A protein surface built mostly from loops poses a mixed chemical problem: exposed backbone groups need hydrogen-bond partners once water is displaced, nonpolar side chains offer patches to cover, and acidic and basic groups lie close together. A nanobody faces such a site on the medium chain of glyceraldehyde dehydrogenase (cutB) from Sulfolobus acidocaldarius. All structures and binding changes described here are computed, and none has been confirmed by measurement.

Target sequence: MYPPEFSYVRAESLQEALKFLEGNDNTRPLAGGQSLIPMLKLRVLSPDYILDINRLNELNYVKTSLNGVSIGALTRYHDILSNDIVKSKVPLMHHATRTIGDMQVRNMGTIGGAISNADPASDMPVVLTALNATIILSSASGSRSVKALDFFKGPFTTDTNKGELVTQIEVPVLDGYKTVYKKVVRRAGDYALASVALAIKLKGNEIEDIKLAYGGVHDKPFRAMEVEKNVIGKKLNDDLVKDIASKVSSQINPPSDHRGSSWYRREVVKVLTMKAFKEVA

Starting nanobody: QVQLVESGGGVVQPGRSLRLSCAASGFTFSDYFMGWYRQAPGKQRELVAWIYPQGGSTYYADSVKGRFTISRDNSKNTMYLQMNSLKPEDTAVYYCARGNFSKPDYFDYWGQGTQVTVSS

Modelled complex:
Amino acid sequence: MYPPEFSYVRAESLQEALKFLEGNDNTRPLAGGQSLIPMLKLRVLSPDYILDINRLNELNYVKTSLNGVSIGALTRYHDILSNDIVKSKVPLMHHATRTIGDMQVRNMGTIGGAISNADPASDMPVVLTALNATIILSSASGSRSVKALDFFKGPFTTDTNKGELVTQIEVPVLDGYKTVYKKVVRRAGDYALASVALAIKLKGNEIEDIKLAYGGVHDKPFRAMEVEKNVIGKKLNDDLVKDIASKVSSQINPPSDHRGSSWYRREVVKVLTMKAFKEVA
Amino acid sequence: QVQLVESGGGVVQPGRSLRLSCAASGFTFSDYFMGWYRQAPGKQRELVAWIYPQGGSTYYADSVKGRFTISRDNSKNTMYLQMNSLKPEDTAVYYCARGNFSKPDYFDYWGQGTQVTVSS
Repeated sequence: MYPPEFSYVRAESLQEALKFLEGNDNTRPLAGGQSLIPMLKLRVLSPDYILDINRLNELNYVKTSLNGVSIGALTRYHDILSNDIVKSKVPLMHHATRTIGDMQVRNMGTIGGAISNADPASDMPVVLTALNATIILSSASGSRSVKALDFFKGPFTTDTNKGELVTQIEVPVLDGYKTVYKKVVRRAGDYALASVALAIKLKGNEIEDIKLAYGGVHDKPFRAMEVEKNVIGKKLNDDLVKDIASKVSSQINPPSDHRGSSWYRREVVKVLTMKAFKEVA
Repeated sequence: QVQLVESGGGVVQPGRSLRLSCAASGFTFSDYFMGWYRQAPGKQRELVAWIYPQGGSTYYADSVKGRFTISRDNSKNTMYLQMNSLKPEDTAVYYCARGNFSKPDYFDYWGQGTQVTVSS
């Protein structure tokens, strides 16, 4: 397979990057090093331009906001993992980040790159869907916000329009919630066969609120909203957890591939669900 | 043996319609997302559309959005591409492909293709 022809361009500011995207169709932003390799091997996904945005330090930050945490799109996984604000205020994200690859992968990967790629088996999209985080999309003409539940549209597909770039993620702080992130991989460091993100608020053993999302087992991060609504007010016990596991397993739409069959992924989801609830009980 | 066989190509005038079919065998069709790619002479192969298993999400390249519709009939192990308002730039060989999210190129098996020619 011959490498496709493309031109490499490096942006020195956000305004420069957005103006380039407005004026040049078929451009793929480069955020972190790893997203480029699959694109260069795919003849049918060959852009005219690779726009390197890695120098936009203005997009590399973690800071508190009124009701949450603001994270710039070029913030590296390594920096998210070591960040005290994320660790204390968004432990679900911290735990999920700890499961991502080795140190080289964490040094190269960015939160904006991960969610823009939108691999169904990726960890960060699952976390953001569980939290229903707000994603800020910027263009030369302005910006807009999209909730994570509306942002991921399918495998490798997002709500990003022409000329837009993910620039910021806003994550809520869920006071009083217990959180857990678990995944099953075929080999250590691989993308998940299945993953679960759980945030639950208990009053005694009664479920006051719950957020339950899955990765690797649907066309996009699956938020189990019907199950969530059905269990509000119920007492958390082993029978309820088995019912939740069974219902989620029947509602997901896992693919088959060489990592695992659709049938196997349904079984893994049942086990992951039970383990996640056991950890928070 | 995974097999993907495209049909329904032909020569048509601009503004007309064609419907492509992809007959699949050798695997559990309903478990796999499927896609259509095309390759014009001297051009790189490009994504046209894909469809998730079980009648889930569908996705289209910007160049065909609103004109083309991908669908599948899992009971017949067949995927379709309805192509309306055809333009000369739609002239290409159209390939059916089976999805594999574990692969970096997202697809592991391809059909032999069917020719679509849009000319006056």

Residues are numbered sequentially along each chain, not by an antibody scheme. Each mutant is made from and compared with the current lead, the best design up to that point.

Gln54→Phe, in the nanobody's second binding loop (CDR2), is predicted to bind worse than the starting design. The glutamine rests against target Asn253, whereas the phenylalanine mutant cannot be placed reliably. A rigid ring with no polar groups may be a poor partner for that amide. The starting design remains the current lead.

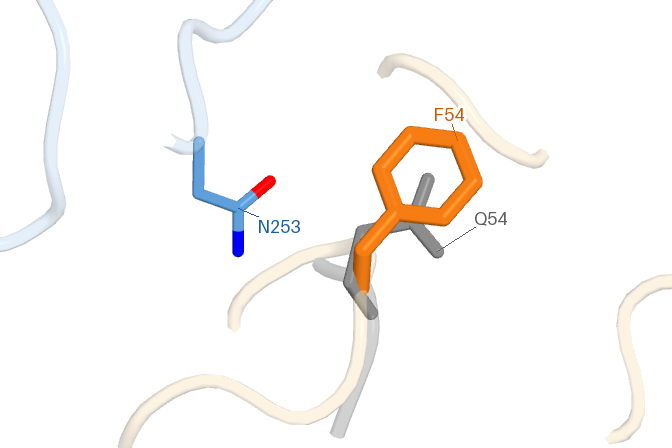
Gln54→Phe near target Asn253, with the old side chain in gray, the new one in orange and the target in blue. In every panel, a dashed line is a polar contact in that particular model; the text counts only contacts that most of the models share.

With Gln54→Arg, predicted binding is stronger. Arginine still lies against target Asn253, and now hydrogen bonds to it, to Ser262 and to the backbone of Pro254. Its long reach and donor-rich tip probably outweigh the nearby positive charge of target Arg266. This mutant becomes the current lead.

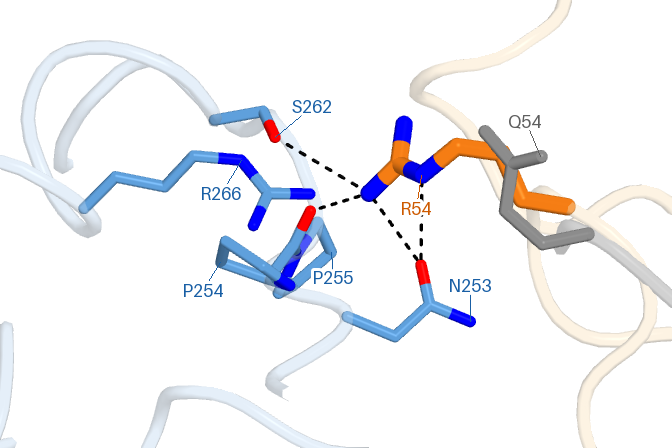
Gln54→Arg with target Asn253, Pro254, Pro255, Ser262 and Arg266.

Ser57→Arg, also in CDR2, is predicted to be severely damaging. Serine hydrogen bonds to target Asp219 through both its backbone and its hydroxyl, and the mutant has no dependable binding geometry. Arginine might seem a natural partner for aspartate, but it probably cannot fit where a small residue approaches so closely. Ser57 stays.

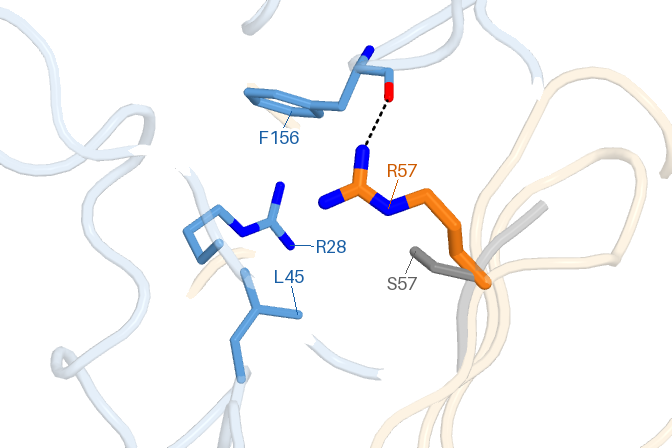
Ser57→Arg, with the old binder laid onto the new pose and target Arg28, Leu45 and Phe156 drawn.

For Asp31→Asn in CDR1, the predicted effect is strongly negative. Asp31 sits against target Ser256 and hydrogen bonds to it, both backbone to backbone and through its side chain. With asparagine, the nanobody's placement becomes uncertain. Since the two residues are nearly the same size, the loss may reflect the missing charge or the exchange of an acceptor oxygen for a donor group. Asp31 is kept.

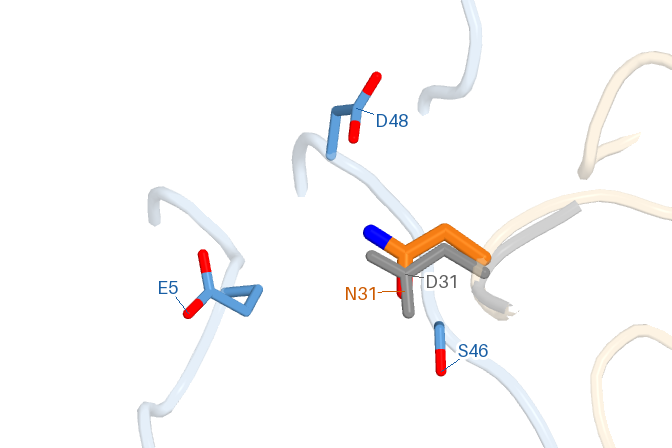
Asp31→Asn, with the old binder superimposed on the new pose and target Glu5, Ser46 and Asp48 drawn.

Tyr106→Val, in CDR3, is predicted to be tolerated, with binding about unchanged. Tyrosine touches target Leu40 and Phe156, while valine makes no lasting contact. Interactions appearing elsewhere may compensate, including a salt bridge from binder Asp62 to target Lys41 and a hydrogen bond from binder Asn100 to target His258. The substitution is not carried forward.

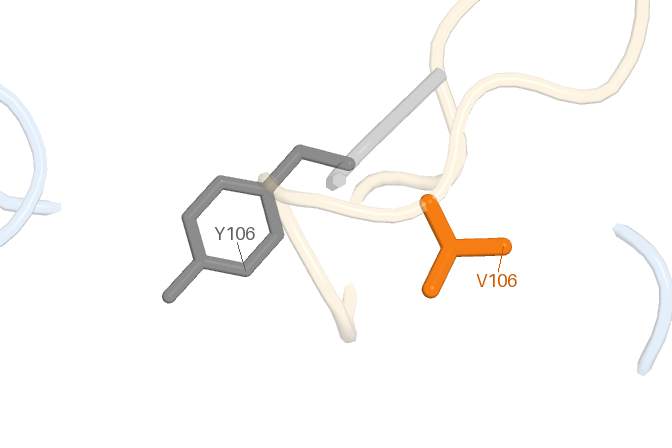
Tyr106→Val, with the old binder laid onto the new pose and no target residue close enough to be drawn.

Tyr106→Trp comes out ahead in the prediction. The larger ring keeps the contact with target Phe156 and trades Leu40 for Met39 and Val44. Elsewhere, binder Asn100 and Ser102 gain hydrogen bonds to target His258 and Asp257, respectively. Taken with the valine result, this suggests that tyrosine's contribution is replaceable, whereas an indole spans enough of the nonpolar patch to add something. Trp106 joins Arg54 in the current lead.

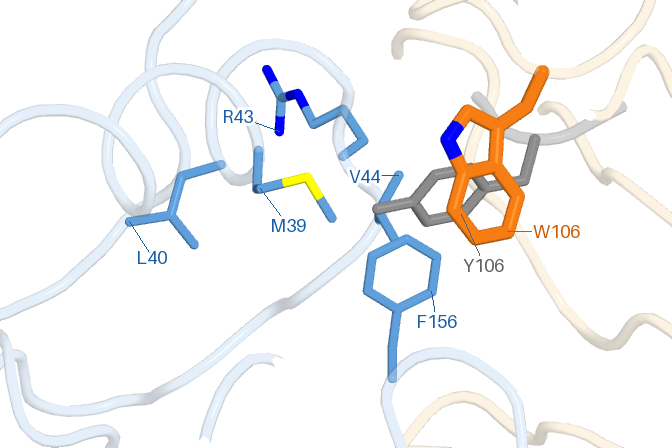
Tyr106→Trp among target Met39, Leu40, Arg43, Val44 and Phe156.

Asn100→Ser, in CDR3, leaves predicted binding about the same. Asparagine hydrogen bonds to target His258, while the shorter serine only grazes that residue and Asp257. The nanobody shifts, and its framework residue Gln44 finds a hydrogen bond to target Glu5. Either the asparagine's bond is worth little or the new contacts offset its loss. The current lead is unchanged.

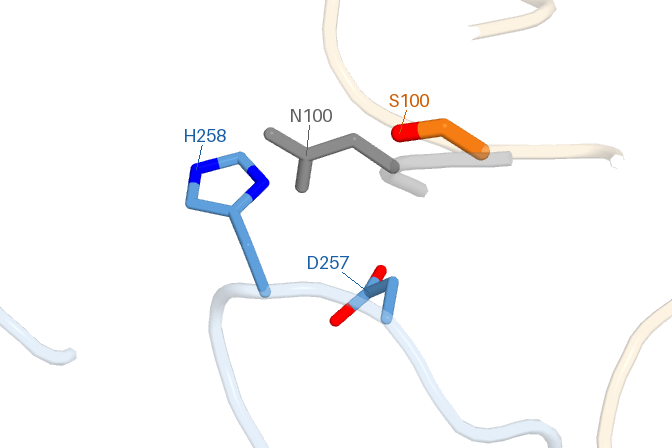
Asn100→Ser beside target Asp257 and His258.

Asp31→His gives weaker predicted binding. Histidine preserves the backbone pairing with target Ser256 and the contact with Ser262, but loses the side-chain hydrogen bond and packing with Ser256. Binder Pro53 and Ser57 also lose backbone hydrogen bonds to the target. As asparagine fares poorly too, the carboxylate itself appears to matter, and Asp31 stays.

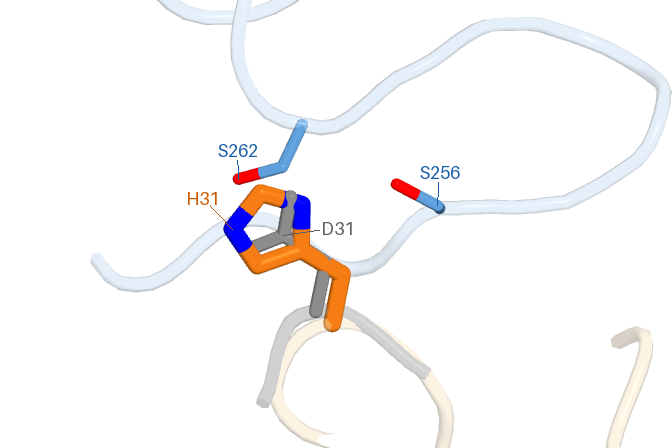
Asp31→His beside target Ser256 and Ser262.

Asn100→Asp is predicted to be advantageous. Aspartate keeps the hydrogen bond to target His258, adds one to that residue's backbone and rests against Asp257. Approaching another acid looks unfavorable on charge alone, but a carboxylate is a strong acceptor, and the added bonding plausibly outweighs the repulsion. The current lead now carries Asp100 as well.

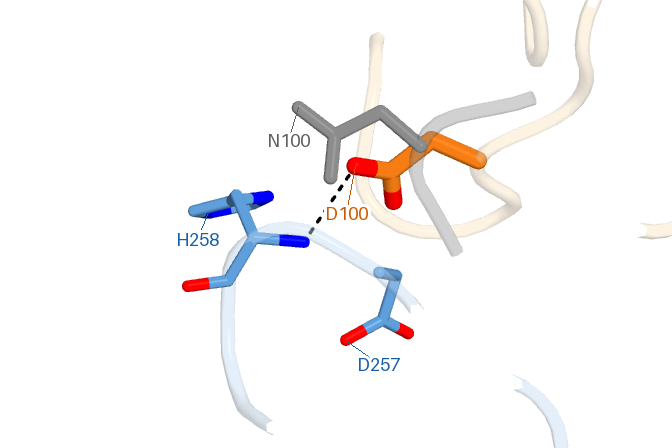
Asn100→Asp with target Asp257 and His258.

Arg54→Asp falls far behind in the prediction. Arginine hydrogen bonds to target Asn253, Ser262 and the Pro254 backbone, and no trustworthy arrangement emerges for the mutant. An acid might be expected to benefit from target Arg266, yet aspartate is much shorter and cannot donate a hydrogen bond to a backbone carbonyl. Reach and donor groups seem to count for more than charge matching here, and Arg54 is retained.

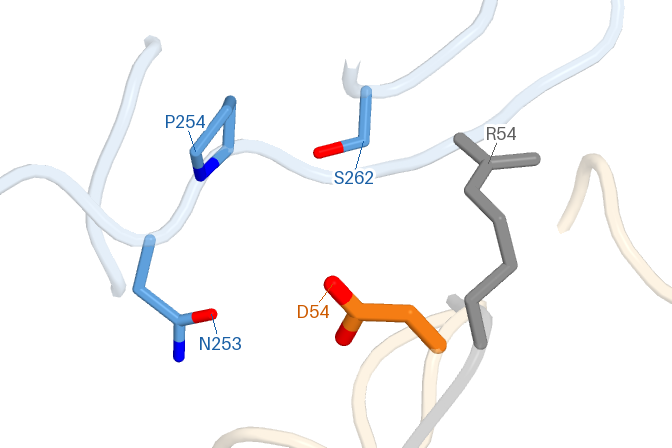
Arg54→Asp, with the old binder overlaid on the new pose and target Asn253, Pro254 and Ser262 drawn.

For Lys103→Phe in CDR3, the predicted effect is neutral. Both side chains lean on target His258. Binder Phe33 gains contact with target Pro155 and Pro255, while binder Ser57 loses a hydrogen bond to target Asp219 and binder Ser102 no longer rests on target Arg259. These changes may roughly cancel, and the current lead stands.

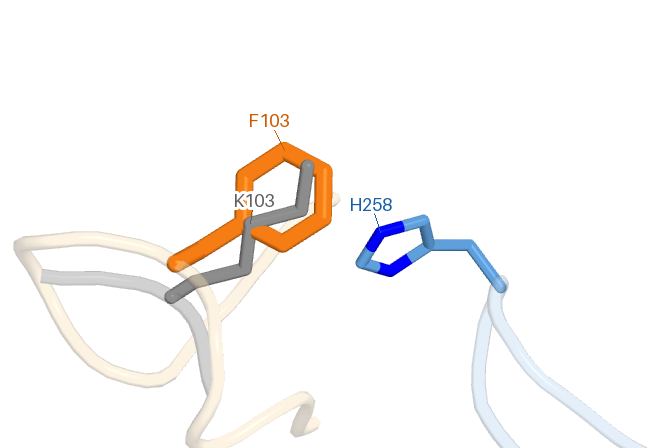
Lys103→Phe next to target His258.

Lys103→Trp comes out about level with the current lead in the prediction. Tryptophan also meets target His258, so its extra surface finds no new partner. Contacts elsewhere are again exchanged: binder Asp31 settles against target Ser256, but binder Ser102 loses its packing with target Arg259. This substitution is also left out.

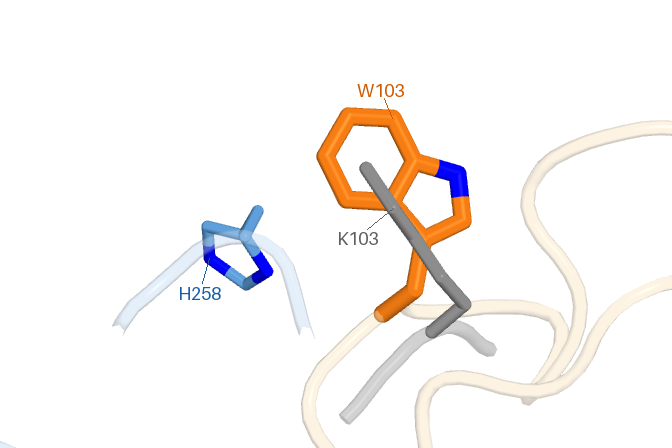
Lys103→Trp next to target His258.

Lys103→Leu is predicted to bind slightly better. Leucine touches target His258 just as lysine does, and binder Asp31 regains its packing against target Ser256 with nothing lost elsewhere. A compact nonpolar side chain may disturb its neighbors less than an aromatic ring, although the contacts do not clearly explain so small a gain. Leu103 enters the current lead.

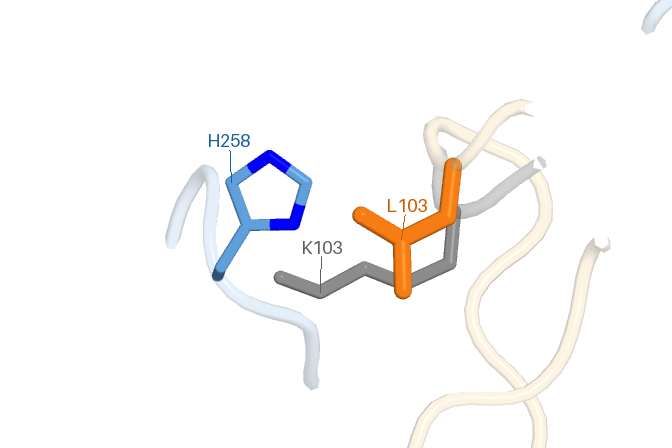
Lys103→Leu next to target His258.

With Asp100→Ser, predicted binding is weaker. Serine still touches target Asp257 but gives up the hydrogen bonds to the side chain and backbone of His258. The nanobody shifts, gaining framework contacts around target Arg43 while CDR3 loses packing against target Leu40 and Arg259. Serine roughly matched asparagine earlier yet trails aspartate now, which supports a specific benefit from the carboxylate. Asp100 is kept.

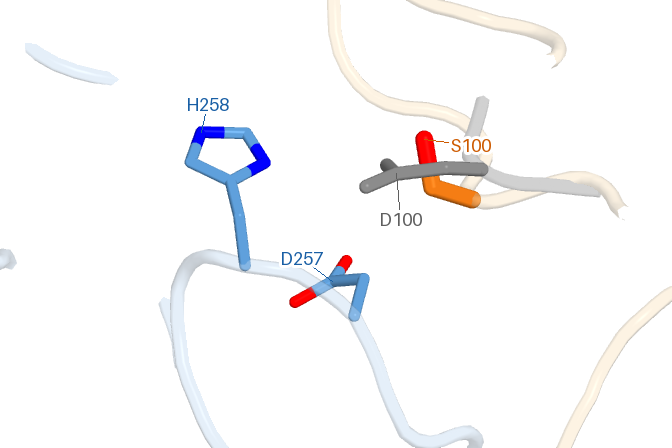
Asp100→Ser beside target Asp257 and His258.

The best design of the series carries Gln54→Arg/Asn100→Asp/Lys103→Leu/Tyr106→Trp. It is predicted to bind far better than the starting nanobody, and its interface is modelled with confidence.

Final nanobody: QVQLVESGGGVVQPGRSLRLSCAASGFTFSDYFMGWYRQAPGKQRELVAWIYPRGGSTYYADSVKGRFTISRDNSKNTMYLQMNSLKPEDTAVYYCARGDFSLPDWFDYWGQGTQVTVSS

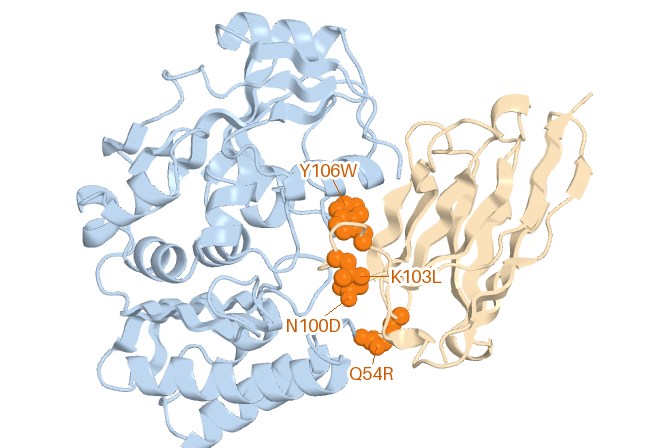
The whole final complex, with the target in pale blue, the binder in pale orange and the side chains that differ from the start as orange spheres.

The predictions favor a binder that satisfies the hydrogen-bonding groups along the target stretch from Asn253 to Ser262. That means aspartate at binder position 31 for target Ser256, aspartate at 100 for target His258, and a long donor, arginine, at 54 for target Asn253, Pro254 and Ser262. Nearby, a small hydroxyl side chain at binder position 57 suits target Asp219. Binder Tyr52, which was not varied, hydrogen bonds to the target backbone at His218, Asp219 and Asn253.

Nonpolar contacts complete the modelled interface. Binder Trp50, Tyr52 and Phe101 gather around target Pro155, and a broad tryptophan ring is preferred at binder position 106, where it covers target Val44, Leu45 and Phe156 in the final design. Binder position 103 is permissive, with a slight preference for leucine and no gain from aromatic rings.

The predictions argue against phenylalanine or aspartate at binder position 54, a bulky arginine at 57, and removal of the carboxylate at 31 or 100, even for the similar amide. They also caution against choosing side chains by neighboring charge alone, since at this site well-placed hydrogen bonds appear able to outweigh a like charge close by.